Nanobody substitutions against a Chloroflexota DUF2281 protein

A phenylalanine near the N terminus marks this site on a DUF2281 domain-containing protein from Chloroflexota, and the starting nanobody gathers framework and CDR3 side chains around its ring. All structures here are model-generated, and all binding effects are predicted from them rather than measured.

Target sequence: MNNYRYQLFDSVKLREVITLADGQDVAVGTSGVVVELFADGEAYLVELFGDWVKVDRDGELIPASADDPEAFTETIGLATLSEQQLELLKPAQKTVDARTQLLTVVDDLPESLLTEVVDFAEFLRQKQRRQELV

Starting nanobody: QVQLQESGGGLVQAGGSLRLSCAASGSFGGFYRVGWYRQAPGKLRELVAAIYGDTFIHYADSVKGRFTISRDNAKNTVYLQMNSLKAEDTAVYYCNAMRKRGGGMIDYWGQGTQVTVSS

In silico complex, binder last:
């Protein structure tokens, strides 16, 4: 039984220069994300990332800061790569759920707002318990 | 928070067509990729088609020329038009949306819709 070295949506980076099908060379250290797994880890389809961009009012891609909440990295291509051509950058966060989102937000809140979050969560818990007892 | 709901699956004869829809209950704003994956019994989930931003579209080789992905931002909906269906297309089809924020990837999945292609 083979285990995949990388999982779907792992963030990865290139260990070597990769030439895309259109002839474009992509530098060592370029980041990407695994979007498909092949043949027990013999190969991975990787989406490779370029610069930070966003969509303007006319639907065009324009440069953006990584700190812009609307920004994303432009896709420069997809490549089928072996395990040895890649390095793990960050493991995938399996399914973004409300618990994960909540914990991320809470880490940035001041103590006074944390208390309000706790109060609201307690309200919802008591509401749920009433419904389950019916 | 964004929830995704697929629709349009069902049973269809080989050579037939289906149109899948994926509606978002929240804003699609800020997603850099929306697309479709599928998973047949005993197989890994595989990429079918994806739109990156509004400019780059990728199709798996097995569906090129038969499937068309499109996006209606006003309706927060992504479509997969599936023509010339084959038995090999039988799978659960999943809508996926992905956002890159703060050095991490955040993705959302629908629950899936069954597509069954019979002879």
């Amino acid at each position: 039984m083979n285990n995949y070295r990388y999982q779907l949506f792992d963030s990865v980076k290139l260990r070597e220069v990769i030439t895309l099908a259109d002839g474009q060379d992509v530098a060592v250290g370029t980041s990407g994300v695994v979007v498909e797994l092949f043949a027990d880890g013999e190969a991975y389809l990787v989406e490779l990332f370029g610069d930070w961009v966003k969509v303007d009012r006319d639907g065009e891609l324009i440069p953006a800061s990584a700190d812009d909440p609307e920004a994303f990295t432009e896709t420069i291509g997809l490549a089928t790569l072996s395990e040895q051509q890649l390095e793990l950058l960050k493991p995938a966060q399996k399914t973004v759920d409300a618990r994960t989102q909540l914990l991320t937000v809470v880490d940035d809140l001041p103590e006074s707002l944390l208390t309000e979050v706790v109060d609201f969560a307690e309200f919802l818990r008591q509401k749920q318990r009433r419904q389950e007892l019916v | 928070q964004v929830q995704l709901q697929e629709s349009g699956g069902g049973l269809v004869q080989a050579g037939g067509s289906l149109r899948l829809s994926c509606a978002a209950s929240g804003s699609f704003g800020g997603f850099y990729r929306v697309g479709w994956y599928r998973q047949a019994p005993g197989k890994l989930r595989e990429l079918v088609a994806a739109i990156y931003g509004d400019t780059f579209i990728h199709y798996a080789d097995s569906v090129k020329g038969r499937f068309t992905i499109s996006r209606d931002n006003a309706k927060n909906t992504v479509y997969l038009q599936m023509n010339s269906l084959k038995a090999e297309d039988t799978a659960v089809y999943y809508c996926n949306a992905m956002r890159k924020r703060g050095g991490g990837m955040i993705d959302y999945w629908g629950q899936g819709t069954q597509v069954t292609v019979s002879s």

Numbering runs sequentially along each chain and follows no antibody scheme. The phenylalanine is target F9, surrounded by binder R33, Y37, N96, M98, D107 and W109. Each candidate is made from and compared with the parent, the best design so far, and its substitutions are kept only if it outperforms that parent.

Y52->D, in CDR2, has a negative predicted effect. The tyrosine rests against target E47, T75 and L78, while the aspartate candidate cannot be placed reliably. Losing the ring is a plausible cause, perhaps compounded by a negative charge near target E47.

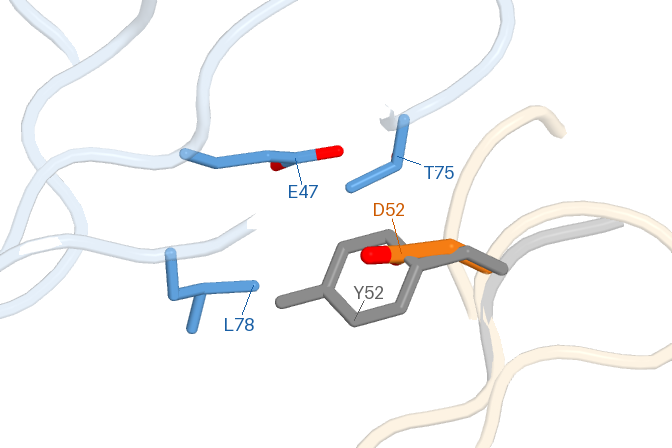
Y52->D laid onto the parent's pose, with the old side chain gray, the new one orange and target E47, T75 and L78 blue. The close-ups each come from a single predicted structure, whose polar contacts are dashed; only those that persist from model to model count as bonds in the text.

N96->Q, at the base of CDR3, underperforms in silico. The asparagine lies against target F9. Glutamine carries the same amide on a longer arm and may not fit, but the modelled complex is too uncertain to confirm this.

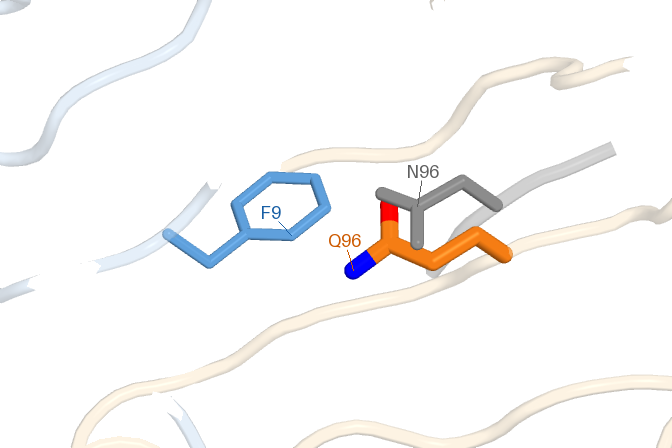
N96->Q beside target F9.

With F56->Y in CDR2, the predicted effect is neutral. Phenylalanine sits against target T75 and L78, whereas tyrosine only grazes them, suggesting that close packing here contributes little.

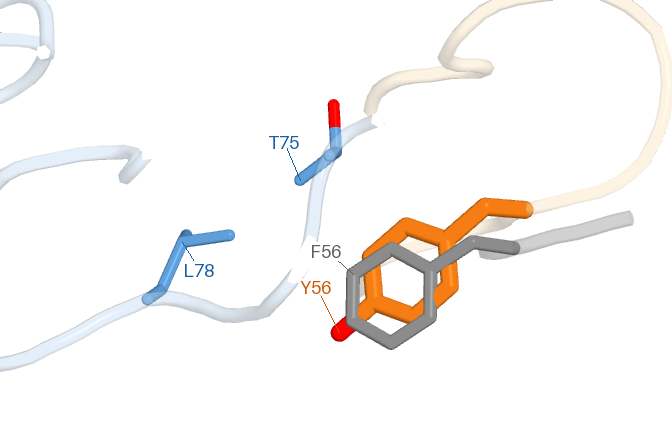
F56->Y with target T75 and L78.

K100->Y, in CDR3, outperforms the parent in silico by a wide margin and is carried forward. The lysine leans on target W52. In a shifted pose, the tyrosine meets target F49 and hydrogen-bonds to S11, while its backbone pairs with that of target T73. Binder Y52 also gains a hydrogen bond to target E47, though binder N96 and D107 leave target F9. The ring probably helps seat the loop where backbone pairing is possible.

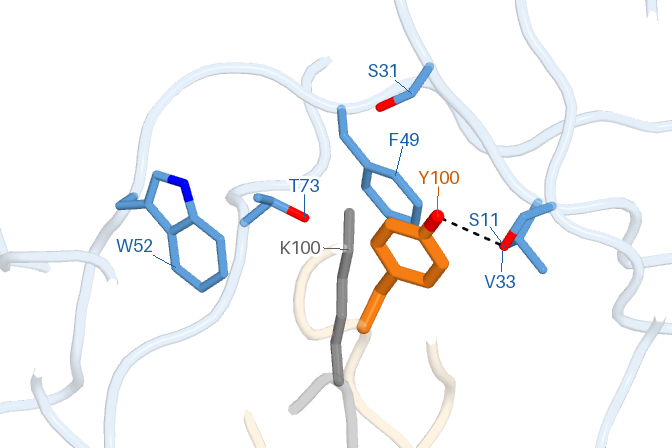
K100->Y among target S11, S31, V33, F49, W52 and T73.

Combining Y32->V in CDR1 with Y100->S and Y108->N in CDR3 has a strongly negative predicted effect. V32 gives up the tyrosine's contacts with target L61, F72 and T75. S100 still reaches target F49 and T73 but loses S11, and binder position 108 has no stable partner before or after. The pose also moves. Lost aromatic surface is a likely cause, though no single substitution can be blamed.

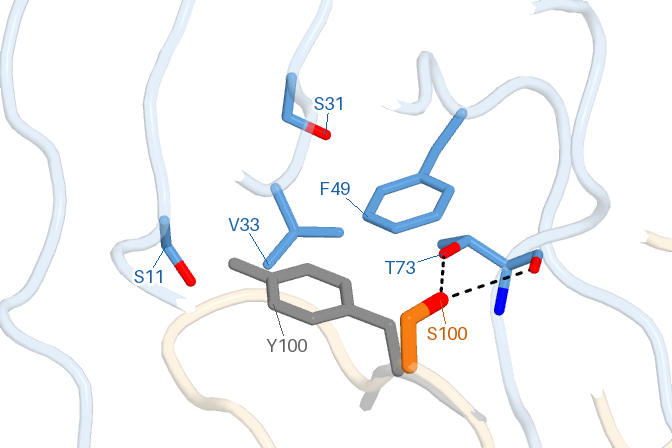
Y100->S with target S11, S31, V33, F49 and T73.

The Y52->V candidate underperforms badly in silico. Valine keeps contact with target T75 but loses L78, along with the packing and hydrogen bond to target E47. Taken with the aspartate result, this suggests that the position needs tyrosine's reach and that a small hydrophobic group is not enough.

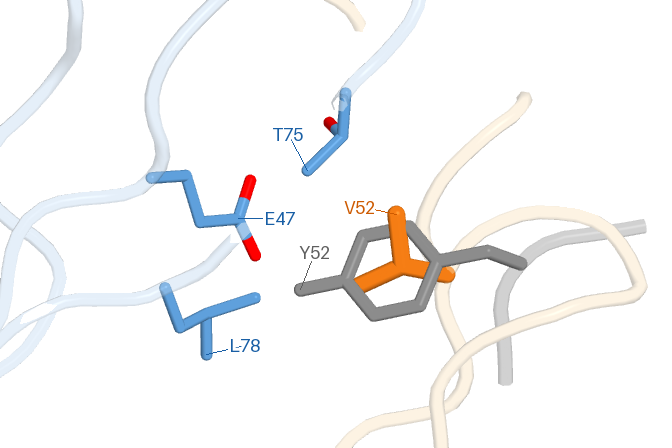
Y52->V near target E47, T75 and L78.

For R33->H in CDR1, the predicted effect is large and negative. The arginine's salt bridge to target E47 becomes a hydrogen bond, and binder Y52 loses its own bond to that glutamate. The shorter, mostly neutral histidine seems a poorer partner for the carboxylate in this parent.

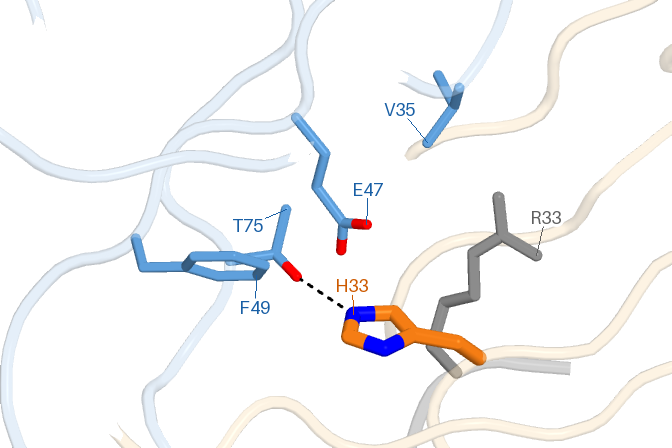
R33->H with target V35, E47, F49 and T75.

Together, M98->F and M105->L in CDR3 outperform the parent in silico, and both are kept. M98 only brushes target F9, V35 and E47, while F98 presses against these and target V33 and F49. L105 retains the methionine's contact with target F9 and adds V33. Less flexible side chains appear to fill this largely hydrophobic strand surface better, although their separate contributions are unknown.

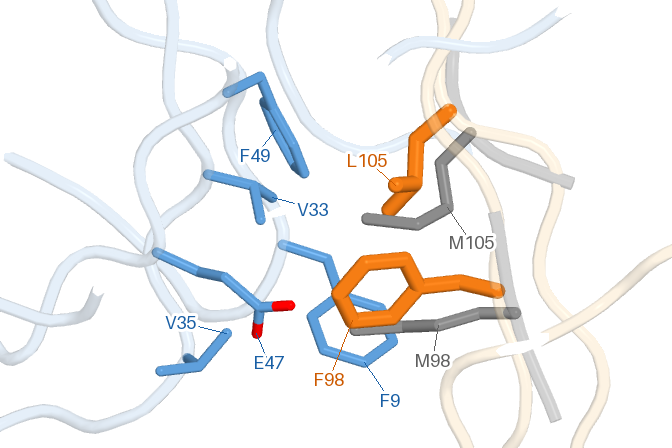
M98->F and M105->L against target F9, V33, V35, E47 and F49.

Y32->N comes out level with the parent in silico and is not kept. Asparagine stays against target F72 and trades contact with L61 for hydrogen bonds to target T75 and the T73 backbone. Binder R99 gains bonds to the target backbone, while some CDR3 packing is lost. The gains and losses may simply cancel.

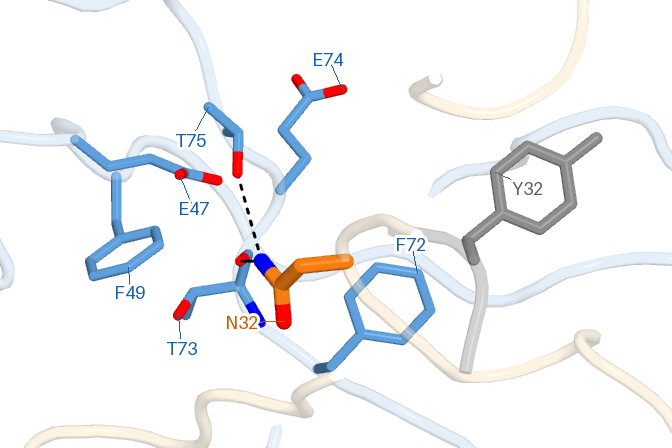
Y32->N, with the parent laid onto the new pose, near target F72, T73 and T75.

The predicted effect of G104->D, in CDR3, is positive, and this candidate becomes the parent. Glycine has no lasting contact, whereas aspartate forms a salt bridge with target K90. Other contacts adjust, including a renewed hydrogen bond from binder Y100 to target S11, but the added charge pair is the simplest explanation.

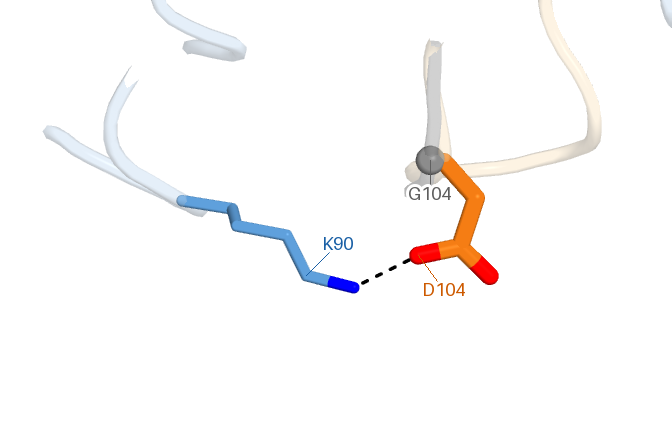
G104->D beside target K90.

Pairing F56->Y with the reversion D104->G underperforms in silico. Either ring at binder position 56 contacts target L78, but glycine forfeits the salt bridge to target K90. Since F56->Y alone is neutral in an earlier parent, the missing aspartate is the likelier cause.

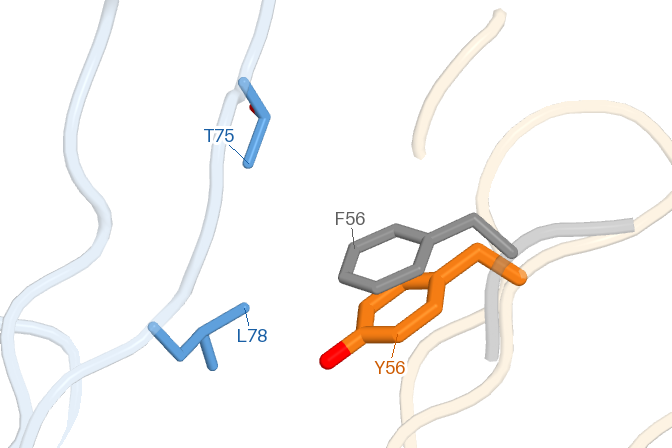
F56->Y next to target T75 and L78.

A candidate carrying G30->R and Y32->N in CDR1, plus Y52->V, has a negative predicted effect. R30 makes a salt bridge to target E70 where glycine had no partner, and N32 again bonds to target T73 and T75. V52 touches target T75 and L78 but cannot hydrogen-bond to E47. Given its result alone, the valine probably outweighs the new polar contacts.

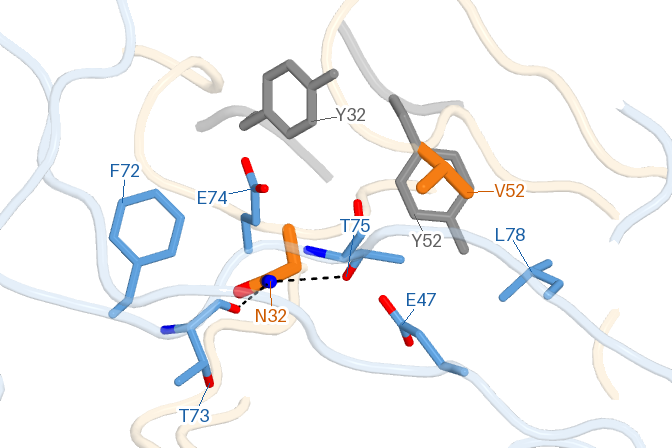
Y32->N and Y52->V, with the parent laid onto the new pose, among target E47, F72, T73, T75 and L78.

G30->R and R33->H, joined by R99->I in CDR3, leave the prediction essentially unchanged. R30 now bonds to the backbone of target G59. H33 exchanges the salt bridge for hydrogen bonds to target E47 and T75 and contact with F49. I99 keeps target F72 but loses the bond to the E70 backbone, and binder F31 takes over from Y32 against target V55, L61 and F72. Histidine's earlier cost is either absent or offset here.

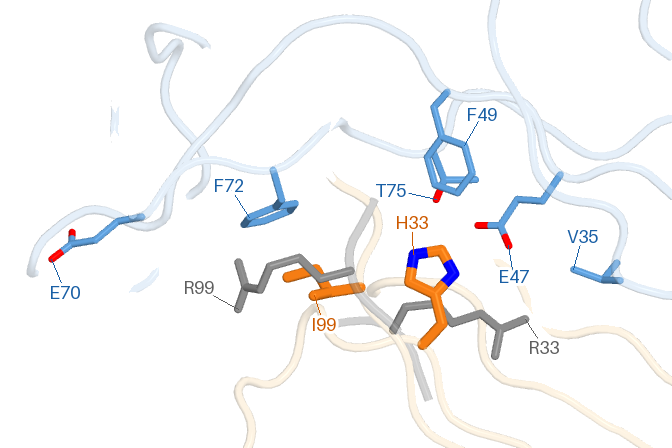
R33->H and R99->I with target V35, E47, F49, E70, F72 and T75.

Y32->N, R33->H and F56->E jointly outperform the parent in silico, and all three are carried forward. N32 leaves target V55 and L61, lies against F49 and F72, and bonds to T75 and the T73 backbone. H33 replaces the salt bridge with a hydrogen bond to target E47 and touches V35. E56 loses target L78 and finds no stable partner. Meanwhile, binder H58 bonds to target E36, and binder E46 no longer sits near that like charge. Neither CDR1 substitution helps alone in earlier parents, so the gain may depend on context or on E56; the contacts do not settle which.

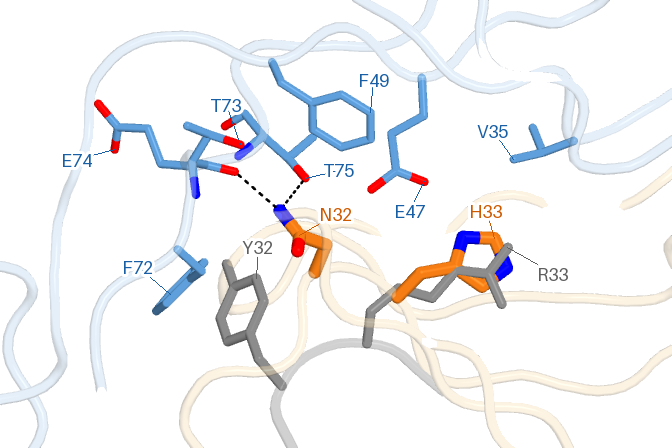
Y32->N and R33->H, with the parent laid onto the new pose, near target V35, E47, F49, F72, T73 and T75.

Y100->L has a sharply negative predicted effect. Leucine preserves contact with target F49 and the backbone pairing with T73, but loses target S31 and V33 and a further hydrogen bond to T73. As lysine and the serine-containing candidate also suggest, the position seems to need tyrosine's broad ring and reach.

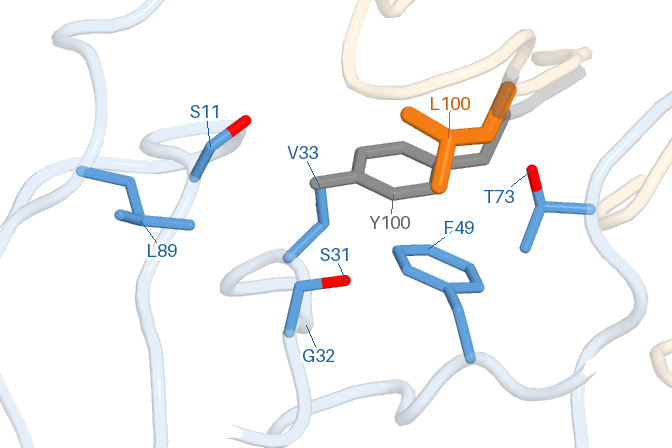
Y100->L among target S11, S31, V33, F49 and T73.

The best design overall comes from the Y32->N, R33->H and F56->E candidate, which inherits M98->F, K100->Y, G104->D and M105->L. It far outperforms the starting nanobody in silico, and its interface is predicted with confidence.

Final sequence: QVQLQESGGGLVQAGGSLRLSCAASGSFGGFNHVGWYRQAPGKLRELVAAIYGDTEIHYADSVKGRFTISRDNAKNTVYLQMNSLKAEDTAVYYCNAFRYRGGDLIDYWGQGTQVTVSS

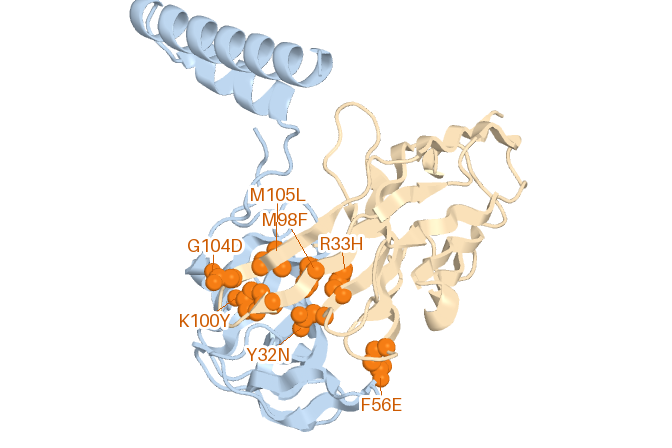
The final complex, with the target pale blue, the binder pale orange and the side chains that differ from the start as orange spheres.

The predictions favor a binder whose CDR3 covers the target's hydrophobic strand surface at F9, V33, V35 and F49. That means tyrosine at binder position 100, with its backbone paired to target T73, and phenylalanine at 98 together with leucine at 105. An acidic side chain at binder position 104 suits target K90. Around this core, binder Y37, N96 and W109 enclose target F9, while binder R99 and R101 bond to the backbone of the target loop spanning A66 to A71.

Outside CDR3, the predictions favor tyrosine at binder position 52 and a polar partner for target E47 at binder position 33. Arginine is preferred there in the single comparison, while histidine does well alongside binder N32 and E56. Binder position 32 accepts tyrosine or asparagine, and 56 appears tolerant. The changes to avoid are shrinking binder Y52, removing the ring of Y100, lengthening N96 to glutamine and giving up the charge of D104.